The target is the endoribonuclease YbeY from Candidatus Nealsonbacteria. The binding site spans several of its strands, with a helix and a proline-rich loop alongside, and offers a mixture of hydrophobic and charged side chains.

Target sequence: MIEINNLSRSRIEEKFVRQICEQVLKGEEANNKNLSLAFVSGARIKELNWQYRQKKGLTDVLSFSEKEIPGWPKNREPFSFLGETIICPETVRKNARRLKNDFKKELARVVIHSLLHLSGYKHEGNEKEARRMRARENYYLLEKLAGVLK

The starting design is a minibinder of 67 residues with two helices: MPNPADLTLDLRLEMLELLKERLVEADDIEDEEEREEAKEEIRDEIEETQALIPETIAALEEAREQQ

Backbone model:
């Protein structure tokens, strides 16, 4: 199940986001897991970034896997929890402008990136793993979701 | 350090507060049919969000008992 909560003032195309999530979860064999995805203001994500990561300032995304919850029931039926993804669309839009990229494509990249991270992909401290994750991101952006992103 | 699962619950409660505000704001829609459609959609979203809370609480309680 995919839960999407727009707590921001930005208009979000939820069907588009859901399509991205469905494709990535299917491709990562995680479509039997529950995903929670929330869009929040810049003020809210800055607060959460401090609370949960002890980092000051804005970020475009924060993600929390069920593996970060000690004692979480791993096989709770009917659904197991993949995690929570929190996105600041204001920051995504600023990054899209800075990178001279379309907002929808940048949002899709951020969503895909966070879902791969929740699925166990790593990009820190290992160049081979970072290349593997980036290749998987491009697979979704350029091959599986090409029609959705046009 | 706050538990990330409590964050999911907090965001749902925040969403319920926002949806209640949107339900009140929908009364300002002039067209009766459009107004009632919007309100029904908001009520459905409230119900869906509310339904997720008991399972999350139960899972959080189970996790705390295993620590």
């Amino acid at each position: 199940m995919i839960e999407i909560n727009n707590l921001s003032r930005s208009r979000i195309e939820e069907k588009f986001v859901r399509q991205i999530c469905e494709q990535v979860l299917k491709g990562e064999e995680a479509n039997n897991k529950n995903l929670s995805l929330a869009f929040v203001s810049g003020a809210r994500i800055k607060e959460l970034n401090w609370q949960y990561r002890q980092k000051k300032g804005l970020t475009d995304v924060l993600s929390f896997s069920e593996k970060e919850i000690p004692g979480w029931p791993k096989n709770r039926e009917p659904f197991s929890f993949l995690g929570e993804t929190i996105i600041c669309p204001e920051t995504v839009r600023k990054n899209a402008r800075r990178l001279k990229n379309d907002f929808k494509k940048e949002l899709a990249r951020v969503v895909i990136h966070s879902l791969l991270h929740l699925s166990g992909y790593k990009h820190e401290g290992n160049e081979k793993e970072a290349r593997r994750m980036r290749a998987r991101e491009n697979y979704y952006l350029l091959e599986k979701l090409a029609g959705v992103l046009k | 350090m706050p538990n990330p699962a409590d964050l999911t619950l907090d965001l749902r409660l925040e969403m319920l507060e926002l949806l209640k505000e949107r339900l009140v704001e929908a009364d300002d829609i002039e067209d009766e049919e459009e107004r009632e459609e919007a309100k029904e959609e908001i009520r459905d979203e409230i119900e869906e969000t509310q339904a997720l809370i008991p399972e999350t609480i139960a899972a959080l309680e189970e996790a705390r008992e295993q620590q």

All structures and outcomes here are computed predictions, untested by experiment. Each trial edits the best design so far, called the template, and is judged against it. Edits always refer to the binder and carry forward only when they improve on the template.

Q: Binder P4, early in helix 1, rests against target F64 and I69. What does P4Y do?

A: Predicted affinity decreases, and the variant cannot be placed reliably on the target. Tyrosine may be too bulky here, or the start of the helix may miss proline's rigidity.

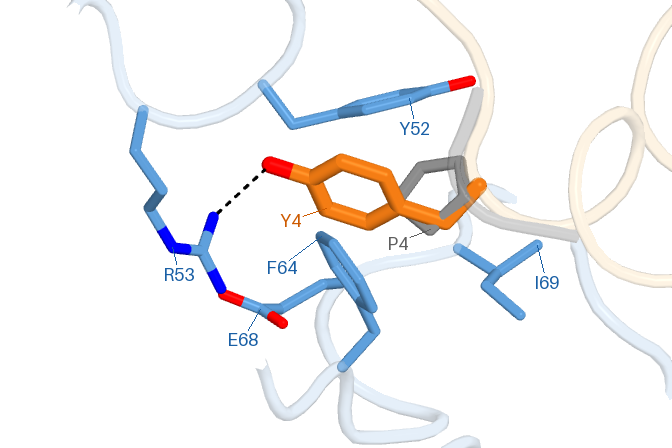
P4Y, with the old side chain in gray, the new one in orange, and target Y52, R53, F64, E68 and I69 in blue. The close-ups each come from a single predicted structure, whose polar contacts are dashed; a bond that most other predictions lack is treated as absent in the text.

Q: Binder L7 nestles among target L48, Y52, F64 and I86, while binder L60, in helix 2, touches target W72. How does L7I + L60V fare?

A: It underperforms in silico, with no dependable binding geometry. Both new side chains remain hydrophobic, but they branch next to the backbone, which may suit the helices and their packing less well.

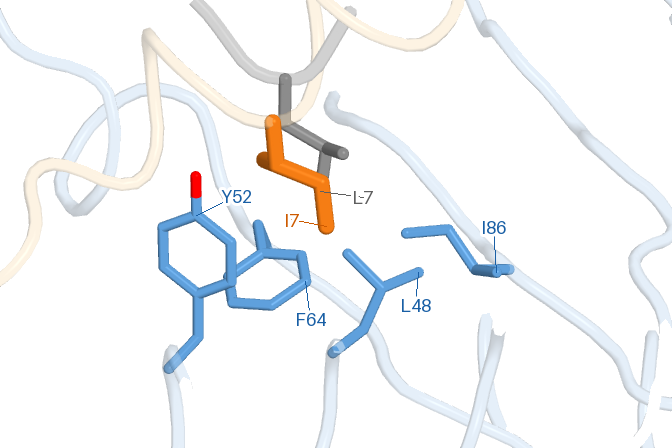
L7I among target L48, Y52, F64 and I86.

Q: Binder E62, in helix 2, touches target P73 and forms a salt bridge with target R76. What about L7I + E62P?

A: Predicted binding is weaker, and the binder's placement is uncertain. Proline removes the charge and could distort the helix, though L7I may share the blame.

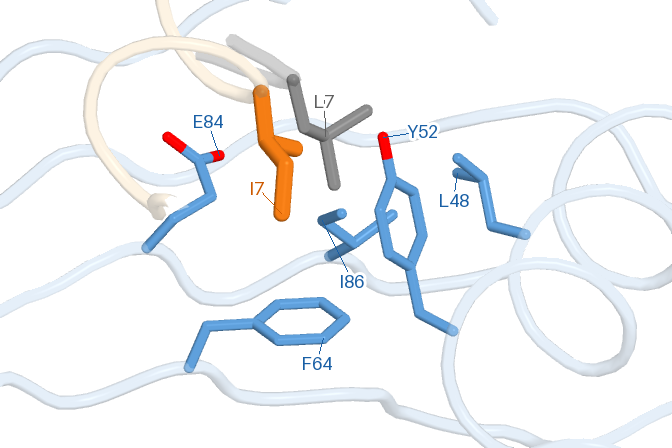
L7I with target L48, Y52, F64, E84 and I86.

Q: Binder E14, in helix 1, lies against target L7 and pairs with target R44. Binder A59, in helix 2, meets target W72 and P73. What follows from E14Y + A59P?

A: The pair is predicted to be strongly deleterious, and no convincing complex emerges. Tyrosine cannot replace the salt bridge, and proline interrupts helical hydrogen bonding, so either could be responsible.

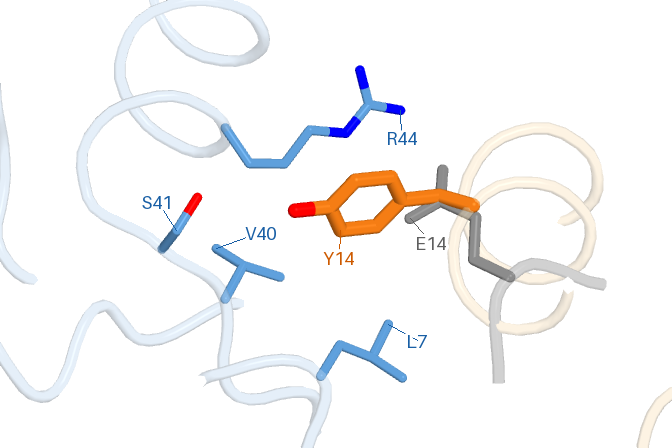
E14Y near target L7, V40, S41 and R44.

Q: The binder's last residue, Q67, touches target P70 and hydrogen-bonds to its backbone. What if it changes along with the partner of target R44, in E14R + Q67L?

A: Predicted affinity decreases sharply, leaving the new contacts unclear. Arginine would plausibly be repelled by target R44, and leucine's side chain cannot form a hydrogen bond.

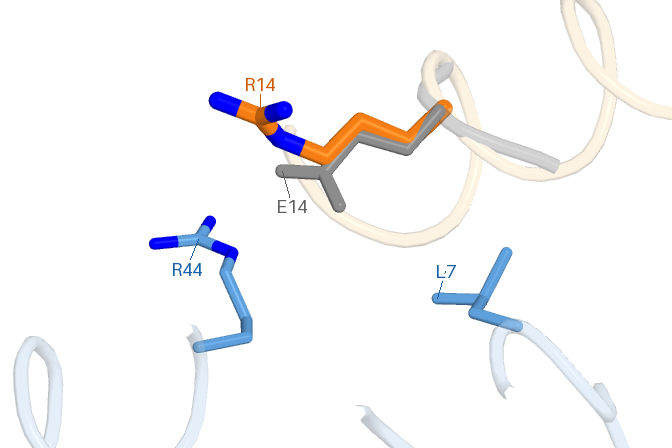
E14R, laid onto the earlier design's pose, with target L7 and R44.

Q: L7I + E14D alters the binder's contacts with the patch around target F64 and with target R44, keeping each residue's chemical class. What is the result?

A: These edits are predicted to destabilize the complex, and no reliable arrangement is found. The shorter aspartate may reach target R44 poorly, but its effect cannot be separated from that of L7I.

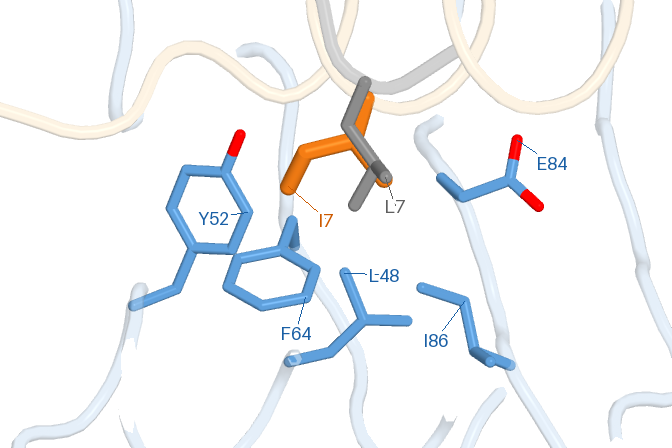
L7I beside target L48, Y52, F64, E84 and I86.

Q: Binder M1 only grazes target Q51, Y52 and Q54, and binder D27, in helix 1, has no lasting contact with the target. How does M1N + D27N compare?

A: It outperforms the template in silico, and both edits carry forward. Neither asparagine engages the target steadily, although binder A59 now also reaches target F79. The edited residues' contacts do not explain the gain.

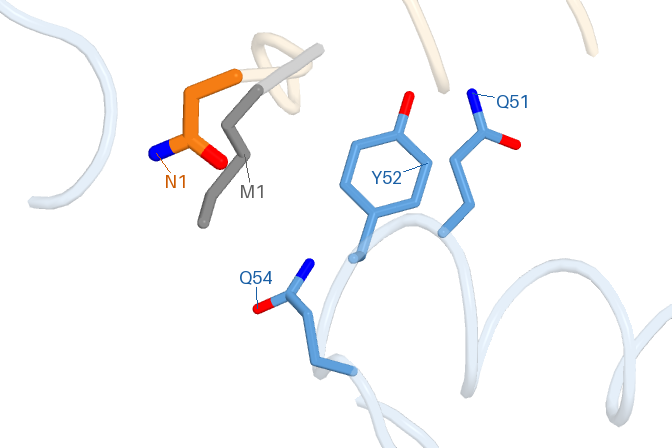
M1N with target Q51, Y52 and Q54.

Q: In this template, binder A59 sits against target W72, P73 and F79. What does A59V do by itself?

A: Predicted binding is weaker. Valine keeps target W72 and P73 but loses F79, and binder E55 parts from target P78. The extra bulk may shift how helix 2 meets the loop in this template.

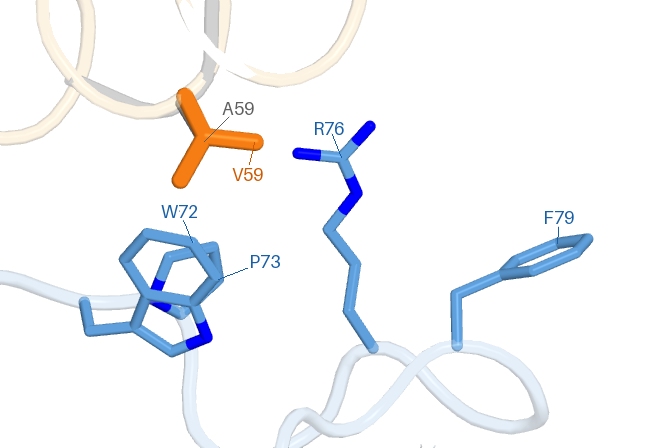
A59V with target W72, P73, R76 and F79.

Q: Binder P2, in the opening loop, contacts target Q51 and Y52. Binder M15, in helix 1, covers target N5 and L7. What happens with P2K + M15Q?

A: Predicted affinity decreases greatly, and the binder has no well-defined position. Both edits put polar groups where nonpolar side chains lay against the target, and burying those groups is probably costly.

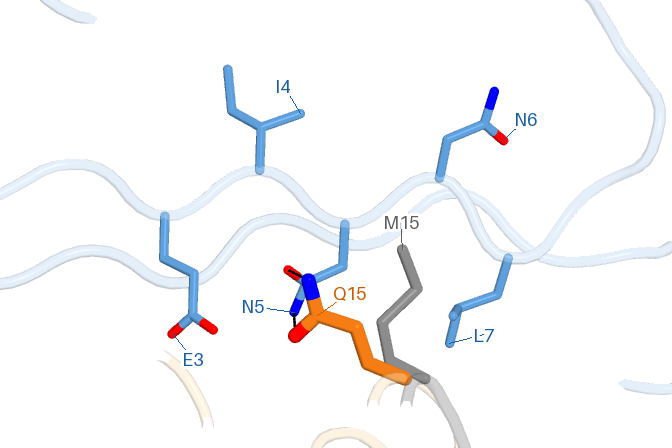
M15Q alongside target E3, I4, N5, N6 and L7.

Q: Binder L52, in helix 2, leans on target M1 and E3, and binder E14 still pairs with target R44. Where does E14Q + L52I lead?

A: It underperforms badly in silico, without a trustworthy model of the interface. Glutamine keeps glutamate's length but lacks its charge, so losing the salt bridge is a likely cause. The altered branching at binder position 52 could also contribute.

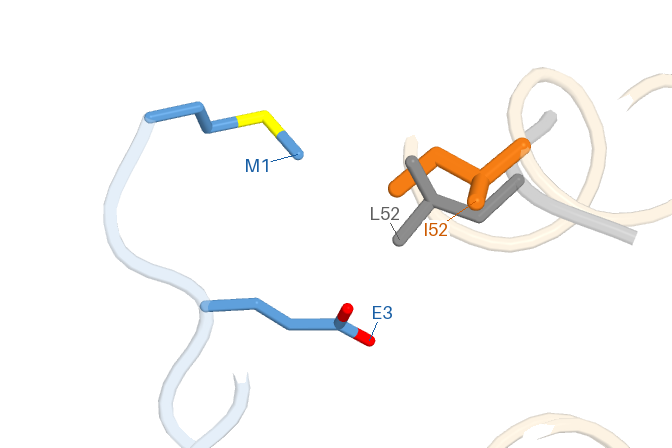
L52I next to target M1 and E3.

Q: Binder L7 touches target L48, Y52, F64 and I86, and binder M15 touches target N5 and L7. What comes of L7I + M15A?

A: The combination is predicted to be deleterious. Isoleucine retains target Y52 and F64 but loses L48 and I86, while alanine reaches only target N5. Binder Q66 picks up target G71, apparently too little to offset the thinner hydrophobic packing. Every variant with L7I has fallen short, although none tests it alone.

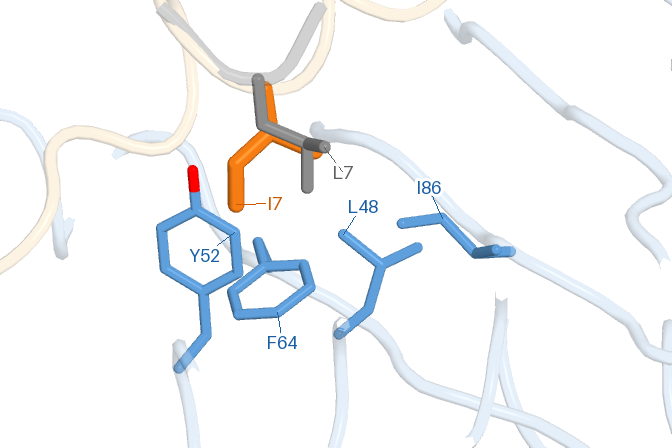
L7I facing target L48, Y52, F64 and I86.

Q: Binder T8, in helix 1, hydrogen-bonds to target E84, and binder E55, in helix 2, rests on target P78. How does T8A + E55S turn out?

A: Predicted binding is much weaker, and the bound geometry is unresolved. Both side chains shrink, and alanine gives up the hydrogen bond with little packing surface to offer instead, which may explain part of the loss.

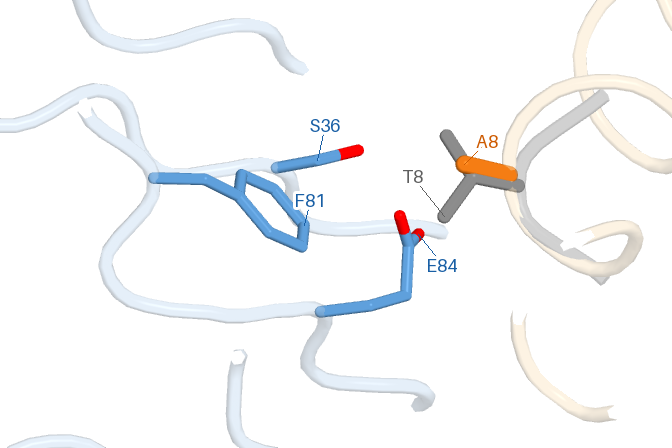
T8A with target S36, F81 and E84.

Q: Binder P2 lies against target Q51 and Y52, and binder A59 against target W72, P73 and F79. What does P2M + A59V yield?

A: It is predicted to destabilize the complex, with no clear placement of the binder. A59V was already unfavorable alone on this template, so the result says little about methionine except that it provides no rescue.

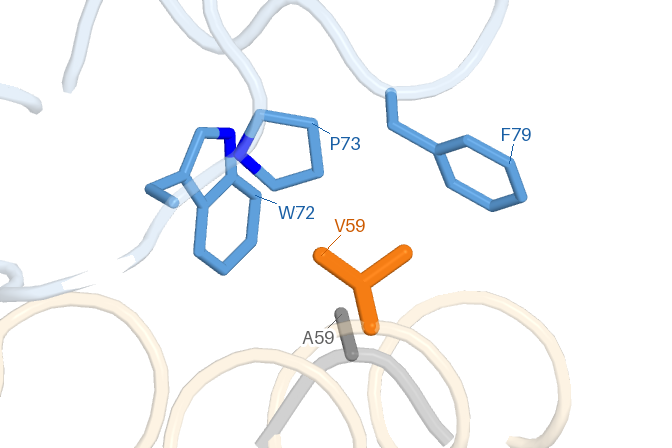
A59V near target W72, P73 and F79.

Q: T8I + A59V changes the same loop-facing alanine together with the threonine that hydrogen-bonds to target E84. Which way does this go?

A: Predicted affinity increases greatly, and both edits join the template. Binder I8 presses against target F81 and E84, while binder V59 meets target G71 and W72. Binder N3 now touches target P70 and hydrogen-bonds to its backbone, and binder P4 gains target Y52. Meanwhile, binder A5, L18 and E55 lose target W72, L7 and P78, respectively.

Since A59V alone was unfavorable on the same template, T8I makes the difference. Hydrophobic contact with target F81 seems to outweigh the lost hydrogen bond and may reseat the binder. Whether isoleucine needs the valine is unknown.

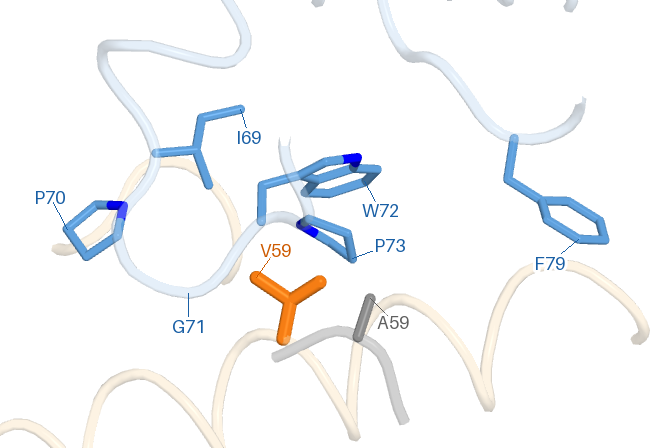
A59V with target I69, P70, G71, W72, P73 and F79.

Q: Binder E45, in helix 2, makes no persistent contact with the target. What does the charge reversal E45R do?

A: It is predicted to be beneficial and becomes part of the template. The arginine forms a salt bridge with target E14 and a hydrogen bond to the backbone of target I4. Its length and positive charge probably suit an acidic spot that glutamate could not use.

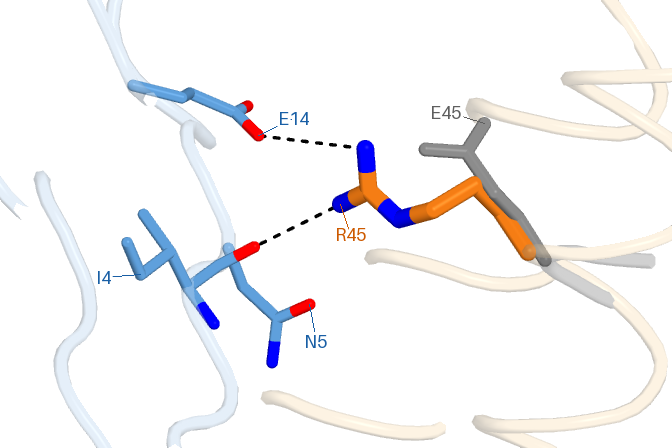
E45R with target I4, N5 and E14.

Q: Binder L19, in helix 1, also lacks a steady partner on the target. What about L19Y?

A: Predicted binding is weaker. Tyrosine merely brushes target N5, and binder R45 loses its hydrogen bond to the backbone of target I4. The ring may disturb the arginine while adding little of its own.

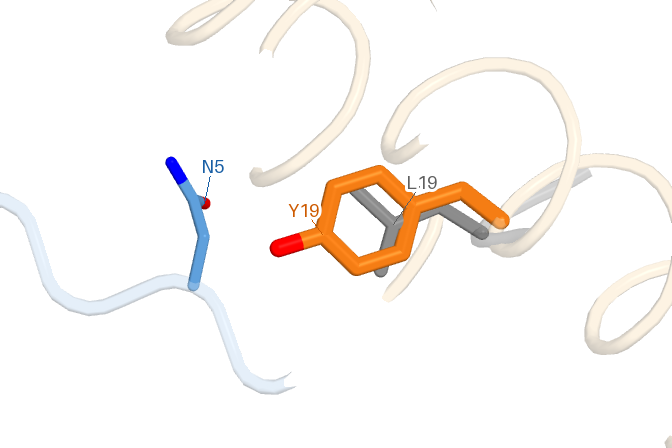
L19Y beside target N5.

Q: Binder P2 still touches target Q51 and Y52, whereas binder E47, in helix 2, has no regular target contact. How does P2M + E47V perform?

A: It underperforms in silico. Methionine keeps proline's partners and valine finds none, so the contacts offer no explanation. A looser opening loop or a less stable helix 2 is possible.

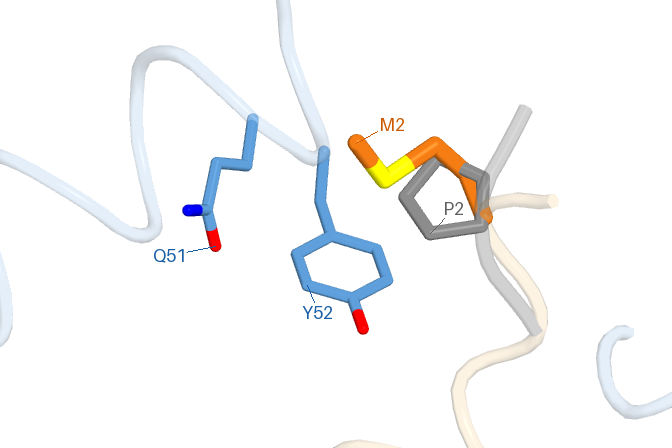
P2M with target Q51 and Y52.

Q: What if only that proline beside target Q51 and Y52 changes, in P2M?

A: Predicted affinity decreases, so this edit is unfavorable even without E47V. Methionine holds target Y52 but here loses Q51. Because the previous variant kept Q51 and still fell short, the loss of proline's rigidity is a more plausible common cause.

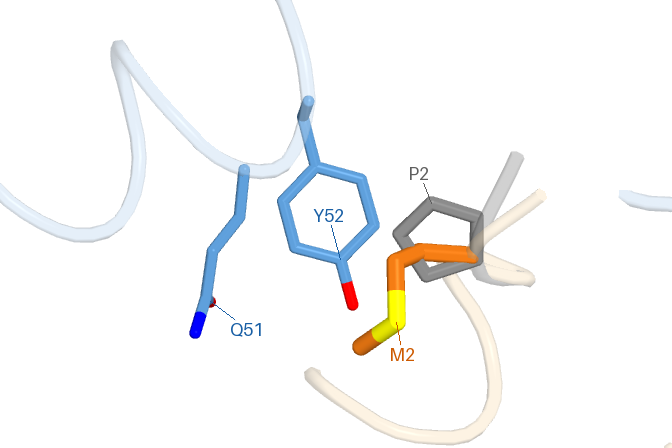
P2M near target Q51 and Y52.

The best design overall carries M1N + T8I + D27N + E45R + A59V. Its predicted binding is much stronger than that of the starting design, and its interface is modelled with confidence.

Final sequence: NPNPADLILDLRLEMLELLKERLVEANDIEDEEEREEAKEEIRDRIEETQALIPETIAVLEEAREQQ

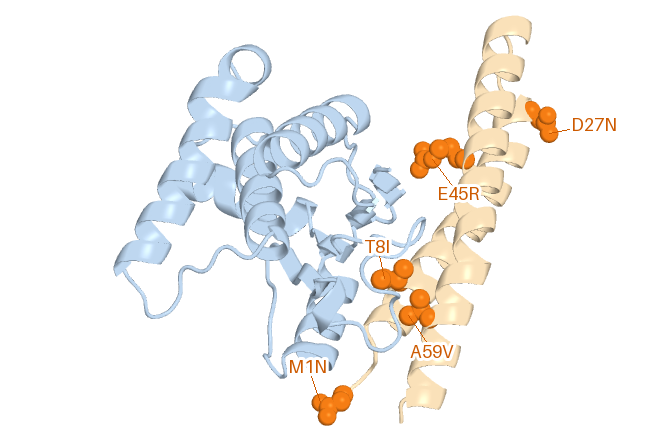
The whole final complex, with the target in pale blue, the binder in pale orange, and side chains that differ from the start as orange spheres.

What, then, does this target want from a binder? The predictions favor a hydrophobic face on helix 1: binder L7 among target L48, Y52, F64 and I86, binder I8 against target F81 and E84, and binder L11 and M15 over target L7. Position 8 gives the clearest lesson, since isoleucine does far better than hydrogen-bonding threonine, at least alongside binder V59. They also favor prolines at binder positions 2 and 4, near target Y52, with binder N3 between them bonding to the backbone of target P70.

Around that face, the predictions favor complementary charges: binder R12 with target E3, binder E14 with target R44, and binder R45 with target E14. Only the last pairing is supported by an isolated edit. Helix 2 adds nonpolar contact through binder L52 at target M1 and E3, and through a compact residue at position 59 against target W72, where valine succeeds only in the company of binder I8.

The predictions argue against tyrosine at binder position 4 or 19 and methionine at position 2. With less certainty, because the edits came in pairs, they also discourage prolines within helix 2, isoleucine at binder position 7, alanine at 8, a smaller or polar residue at 15, and replacing the glutamate at 14.